# Shaping a minibinder against a DUF433 protein

A histidine, whose ring can both donate and accept hydrogen bonds, stands on a helix amid the polar and oily side chains of the target, a DUF433 domain-containing protein from Chloroflexota. The binder is a helical protein of 88 residues. All structures and binding effects here come from computation, with none measured in a laboratory.

Target sequence: MKLEDYFDFLAPNDIRLKGHRIGVETILFDYLEQGLSAEEIALRYPTLSLEQIHATLAYYWRHQAEMDAYLQAAREHEERMIREQERHPSPAVRRLYQLIQHHAATAL

Starting binder: SEEEKEESKKQILKAAIEALKERYDKKGEEEDKEDIKELEKLEKAVDAGDDDAASKLAKLFKEFYDAANRPDQVFVNFVRKKFEKVFR

In silico complex, binder last:
Amino acid sequence: MKLEDYFDFLAPNDIRLKGHRIGVETILFDYLEQGLSAEEIALRYPTLSLEQIHATLAYYWRHQAEMDAYLQAAREHEERMIREQERHPSPAVRRLYQLIQHHAATAL
Amino acid sequence: SEEEKEESKKQILKAAIEALKERYDKKGEEEDKEDIKELEKLEKAVDAGDDDAASKLAKLFKEFYDAANRPDQVFVNFVRKKFEKVFR
């Protein structure tokens, strides 16, 4: 069984664990940026096995240059989405922001 | 007051549910209809004073994350992070 058999390569910027809609960047951000162990990641995503998580980590290190570019593109997408929500919040998102701000002001 | 604090938390919980519903409704995807029904069921539980509603929503974030396409996963995590600041 090849390491690549753990994933679905849907597009150059869309690699997911086979059988899941979870993108590999979800696991890799937790591991690389937040410093979580594979076991801690498994607790966050109980539908994933430790085998699947370790396969993702192994794939990252085997293809580090390509995966670093993949992760940068994913990070930029997330940043664009956040900027869009903050600049032009939808009615429900605006309401959520307002309520959270109000809650902080009324907490004792 | 504790009454104001609890009412504020209830409103935030409903707003988080509405933010998810708004996203899925705007997409108009057939596959999202069951998720919208689940959110509406939870919204009714909040109105009824269900003490477990916040825990149920936390569980739904994980289920929706697993089921969502890439753009929706980012949005679900955005809402989840705001929710967790209040309901730790």

Each design is compared with the reference, the best binder so far, which is initially the starting sequence.

## Design 1

Q: Is predicted binding preserved, improved or reduced following I12E+E31N+Y65F?

A: Reduced. The binder gains a charge at position 12 in helix 1, loses one at 31 in helix 2 and drops a hydroxyl at 65 in helix 3. Neither it nor the starting binder has a reliable placement on the target, so contacts cannot explain the decline.

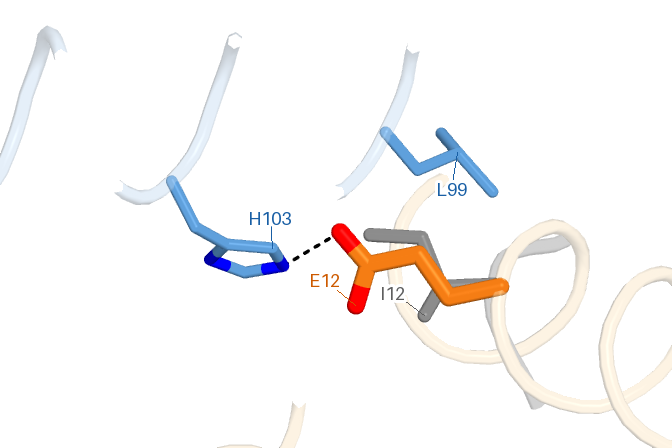
I12E near target Leu99 and His103, with the old binder overlaid on the new pose, the old side chain gray, the new one orange and target residues blue. Throughout, dashed lines are the polar contacts of just the one model drawn; the text follows the consensus of the predictions, so the two can differ.

## Design 2

Q: True or false: P71F strengthens predicted binding.

A: False; it is essentially unchanged. An aromatic ring replaces proline in the binder's helix 4, but the model still finds no convincing way to dock the two proteins.

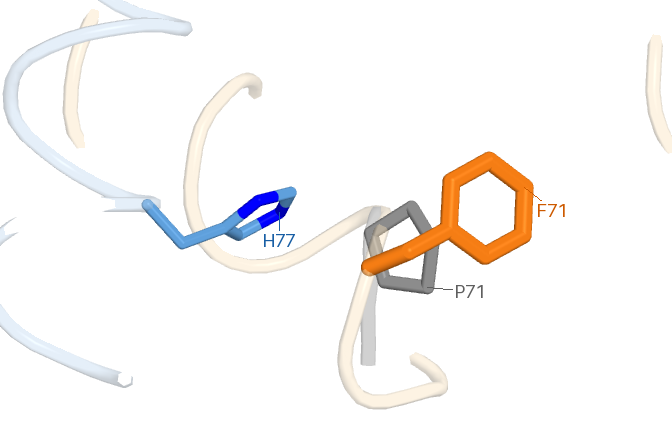
P71F beside target His77.

## Design 3

Q: If Y65R+Q73E were made, would predicted binding suffer?

A: No, it would hold steady. A positive charge enters helix 3 and a negative one helix 4, yet the binder's placement stays uncertain. With no settled interface to disturb, this says little about either position.

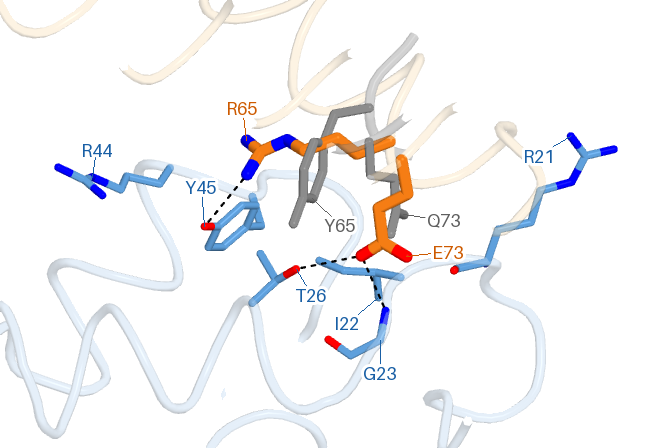
Y65R+Q73E with target Arg21, Ile22, Thr26, Arg44 and Tyr45.

## Design 4

Q: Does P71D preserve, improve or reduce modelled binding?

A: It improves it. The binder now takes a defined position, with Asp71 in helix 4 hydrogen-bonded to target His77. A carboxylate can accept a hydrogen bond from histidine, which neither the proline nor the phenylalanine side chain can, and this probably helps anchor the helix. This design becomes the reference.

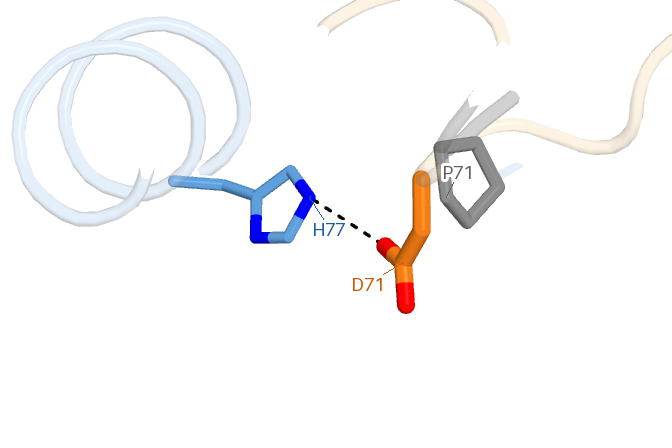
P71D beside target His77.

## Design 5

Q: True or false: K82R strengthens predicted binding.

A: False; it stays about the same. Lys82 in the binder's helix 4 lies against target Tyr97 and Ile100. Arginine keeps Ile100 and exchanges Tyr97 for a salt bridge to target Glu86, while binder Arg70 no longer sits near the like charge of target Arg16. Gains and losses seem to cancel, and Lys82 stays.

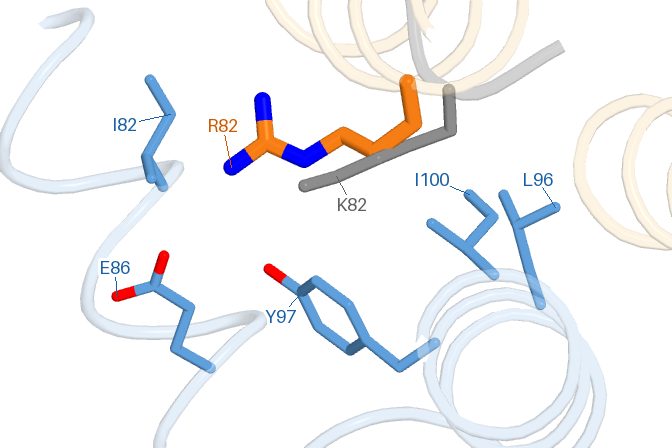
K82R among target Glu86, Tyr97 and Ile100.

## Design 6

Q: Would computed binding suffer with I12V+D66Q?

A: No, it would improve. In helix 1, the smaller Val12 keeps isoleucine's oily contacts with target Leu99 and Ile100 but gives up His103. In helix 3, Asp66 only grazes target Arg21 and Ile22, whereas the longer, neutral Gln66 hydrogen-bonds to the backbone of target Arg44 and rests on Tyr45.

The close approach of binder Arg70 to target Arg16 also disappears. Glutamine's new contacts are a plausible source of the gain, though neither change is tested alone. Both enter the reference.

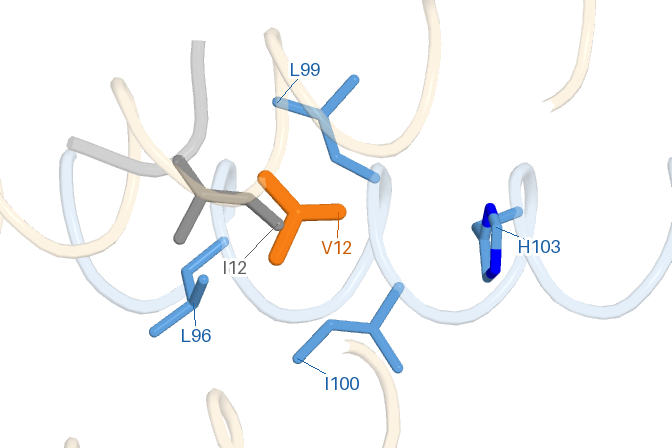
I12V facing target Leu96, Leu99, Ile100 and His103.

## Design 7

Q: Is predicted binding preserved, improved or reduced following F75E?

A: Greatly reduced. Phe75 in the binder's helix 4 covers target Gln85 and Val93, and with glutamate there the binder loses its defined placement. Valine offers a carboxylate no partner, so replacing a broad nonpolar ring with a charge is probably costly.

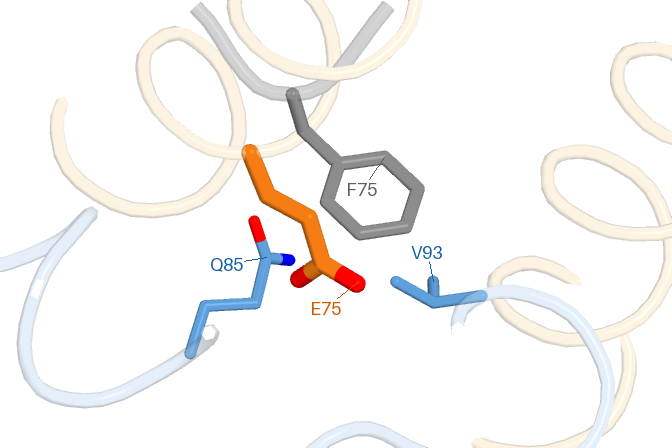
F75E near target Gln85 and Val93.

## Design 8

Q: True or false: Q73D strengthens modelled binding.

A: False; it gets far weaker. Gln73 in the binder's helix 4 hydrogen-bonds to target Thr26, while the aspartate version cannot be docked reliably. Aspartate is shorter, charged and unable to donate a hydrogen bond, any of which might matter. Glutamate here seemed harmless in design 3, but that binder had no settled interface to lose.

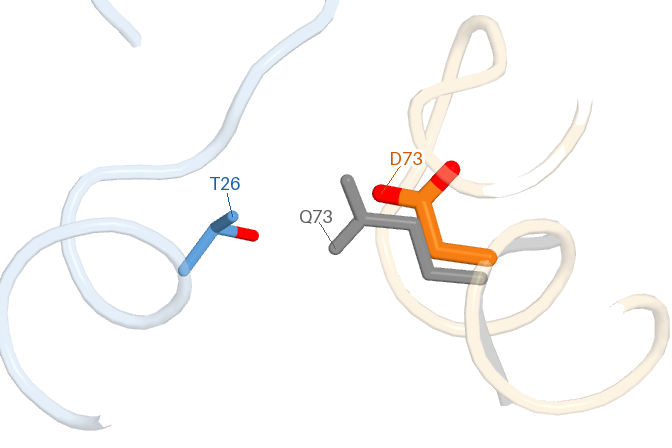
Q73D near target Thr26, with the variant overlaid on the earlier design's pose.

## Design 9

Q: If V12G+E18A+D32H were made, would predicted binding suffer?

A: Yes, it would. Binder Val12 sits snugly against target Leu99 and Ile100, but glycine merely brushes Leu96 and Leu99. Position 18 grazes target Ala92 either way, and position 32 has no lasting contact before or after.

Binder Ser8 and Lys9 also leave target His103, while binder Ala15, Lys85 and Val86 pick up target Arg95, Ile100 and Leu99, respectively. Glycine removes oily surface and tends to loosen helices, making it the likeliest cause, though it is not tested alone.

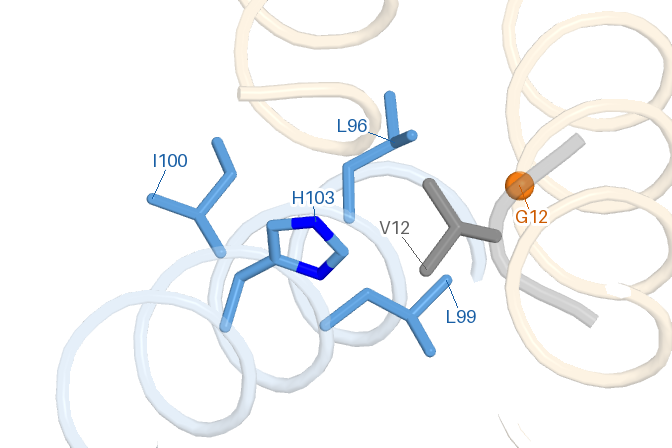
V12G facing target Leu96, Leu99, Ile100 and His103.

## Design 10

Q: Does E4A+N69D+F78I preserve, improve or reduce computed binding?

A: It improves it greatly. In helix 1, Glu4 has no lasting contact, and alanine just reaches target Thr106. Loop position 69 skims target Arg16 and Arg21 both before and after, though aspartate's charge may suit those arginines. In helix 4, Ile78 keeps phenylalanine's contacts with target Ile82 and Gln85 but releases Val93.

Elsewhere, binder Glu29 gains a salt bridge to target Arg21, and binder Phe75 leaves Gln85. Better charge matching and a more compact fit may both contribute, but the contacts do not fully explain so large a gain. All three changes join the reference.

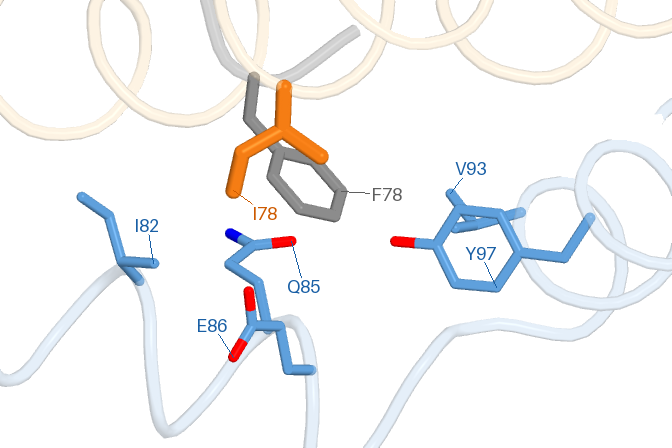
F78I among target Ile82, Gln85 and Val93.

## Design 11

Q: True or false: Q11Y+R70Y+V74H strengthens predicted binding.

A: False; it weakens sharply. In the reference, Gln11 in helix 1 touches target Leu99. In helix 4, Arg70 forms a salt bridge with target Glu25, hydrogen-bonds to the Asn13 backbone and lies on His77, while Val74 fits against target Glu78 and Met81.

With rings at all three positions, no dependable pose remains. Tyrosine cannot replace arginine's charge, and the rings may fit poorly, but the effects cannot be separated.

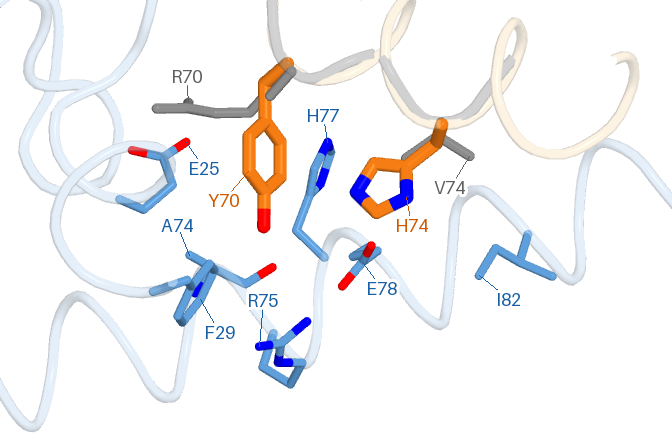
R70Y+V74H near target Glu25, His77 and Glu78, with the variant overlaid on the earlier design's pose.

## Design 12

Q: Would modelled binding suffer with A67Y+D71L?

A: Yes, severely. Ala67 in the binder's helix 3 is only just in contact with target Arg21, while Asp71 hydrogen-bonds to target His77 and touches Met81. After the changes, the binder's placement is uncertain. Leucine, like proline and phenylalanine, lacks a side-chain acceptor for His77, although crowding by Tyr67 could also contribute.

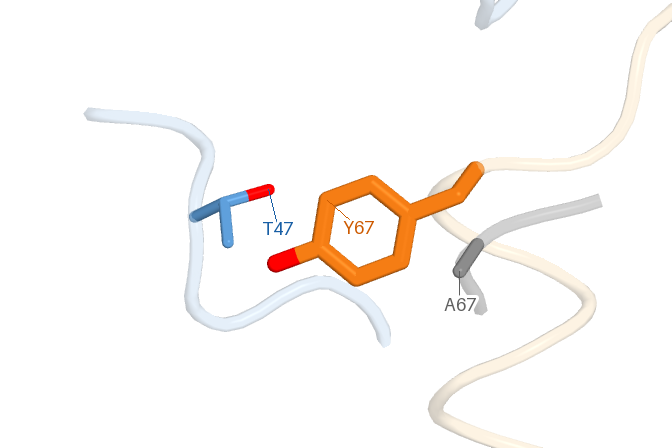
A67Y near target Thr47.

## Design 13

Q: Is predicted binding preserved, improved or reduced following V74A?

A: Greatly reduced. Binder Val74 touches target Glu78 and Met81, whereas alanine reaches only Met81. Binder Phe75 regains target Gln85, without making up the loss. This lone change suggests that valine's branches fill an important space between helix 4 and the target.

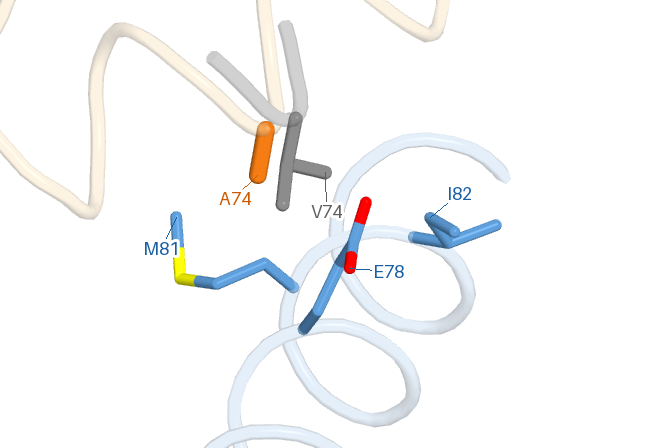
V74A facing target Glu78, Met81 and Ile82.

## Design 14

Q: True or false: E29F+R70N+F75L strengthens computed binding.

A: False; it falls steeply, and the binder no longer docks convincingly. Phenylalanine at loop position 29 cannot form glutamate's salt bridge to target Arg21. Asn70 lacks the charge and reach with which arginine engages target Glu25, Asn13 and His77. Leu75 stays oily but replaces the ring that rests on target Val93. The lost charge pairs are plausible causes, though no single change can be blamed.

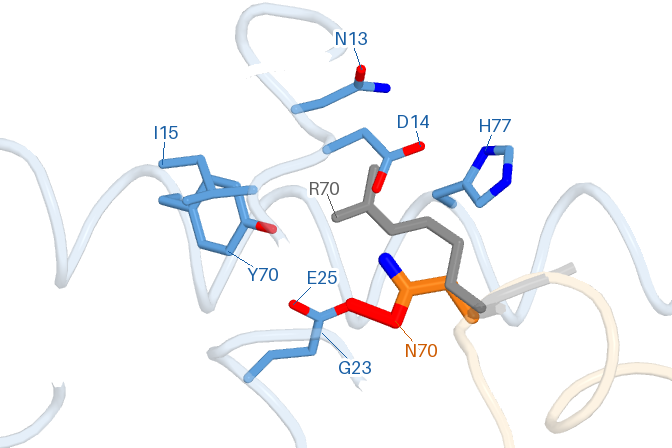
R70N near target Asn13, Glu25 and His77.

## Design 15

Q: If V74I were made, would predicted binding suffer?

A: No, it would hold steady. Isoleucine keeps valine's contacts with target Glu78 and Met81, and binder Ala67 gains a backbone hydrogen bond to target Arg21. Alongside the alanine result, this suggests that a branched nonpolar side chain fills the space and an extra carbon adds little. The reference keeps Val74.

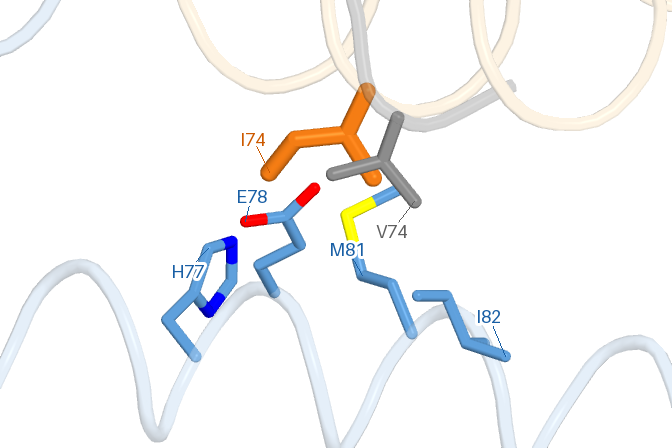
V74I facing target His77, Glu78, Met81 and Ile82.

## Design 16

Q: Does A19E+E22Q+A68G preserve, improve or reduce modelled binding?

A: It reduces it greatly. In the reference's helix 1, Ala19 sits against target Ala92, and Glu22 touches that residue while hydrogen-bonding to its backbone and to target Ser90. Ala68, in a binder loop, grazes target Arg21 and Ile22.

The variant has no reliable pose. Glu19 may be too bulky, Gln22 loses a charge suited to the exposed backbone NH groups at the start of a target helix, and Gly68 may loosen the loop. Their shares of the loss are unknown.

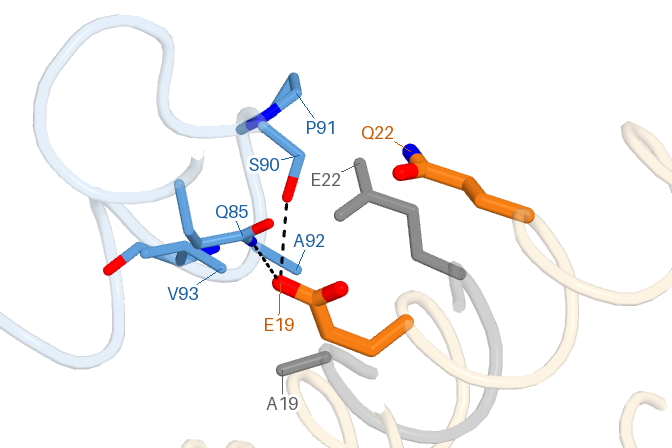
A19E+E22Q near target Ser90, Pro91 and Ala92.

## The resulting binder

The best overall is design 10, which carries E4A+I12V+D66Q+N69D+P71D+F78I. It is predicted to bind far better than the starting binder, with a confidently modelled interface.

Final binder: SEEAKEESKKQVLKAAIEALKERYDKKGEEEDKEDIKELEKLEKAVDAGDDDAASKLAKLFKEFYQAADRDDQVFVNIVRKKFEKVFR

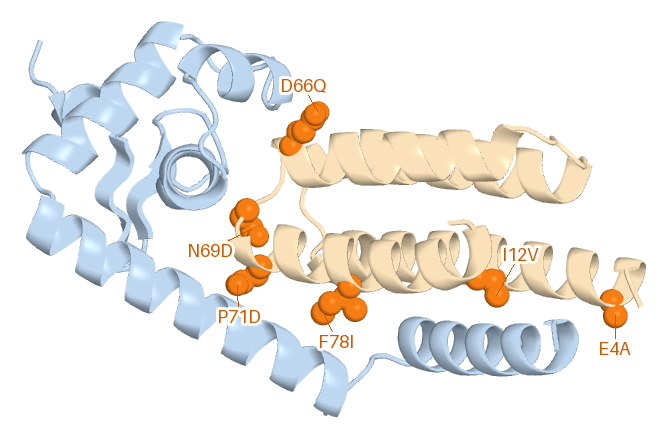
The final complex, with the target pale blue, the binder pale orange and side chains that differ from the start as orange spheres.

## What this target wants

The predictions favor a binder whose helix 4 pairs polar anchors with nonpolar packing. Single changes support aspartate at 71 for target His77, glutamine at 73 for Thr26, valine or isoleucine at 74 for Glu78 and Met81, and phenylalanine at 75 for Val93. Position 82 accepts lysine or arginine against target Ile100.

Combined changes and the final model also favor binder Arg70 for target Glu25, Gln66 for Arg44 and Tyr45, and Ile78 for Ile82 and Gln85. In helix 1, they favor Val12 against target Leu99 and Ile100, a small Ala19 against Ala92, and Glu22 beside Ser90. The binder's acidic Glu29, Glu31 and Asp32 complement target Arg21.

The predictions argue against glutamate at 75, aspartate at 73 and alanine at 74. Less certainly, they discourage glycine at 12, a nonpolar side chain at 71, and removing the charge at 22, 29 or 70.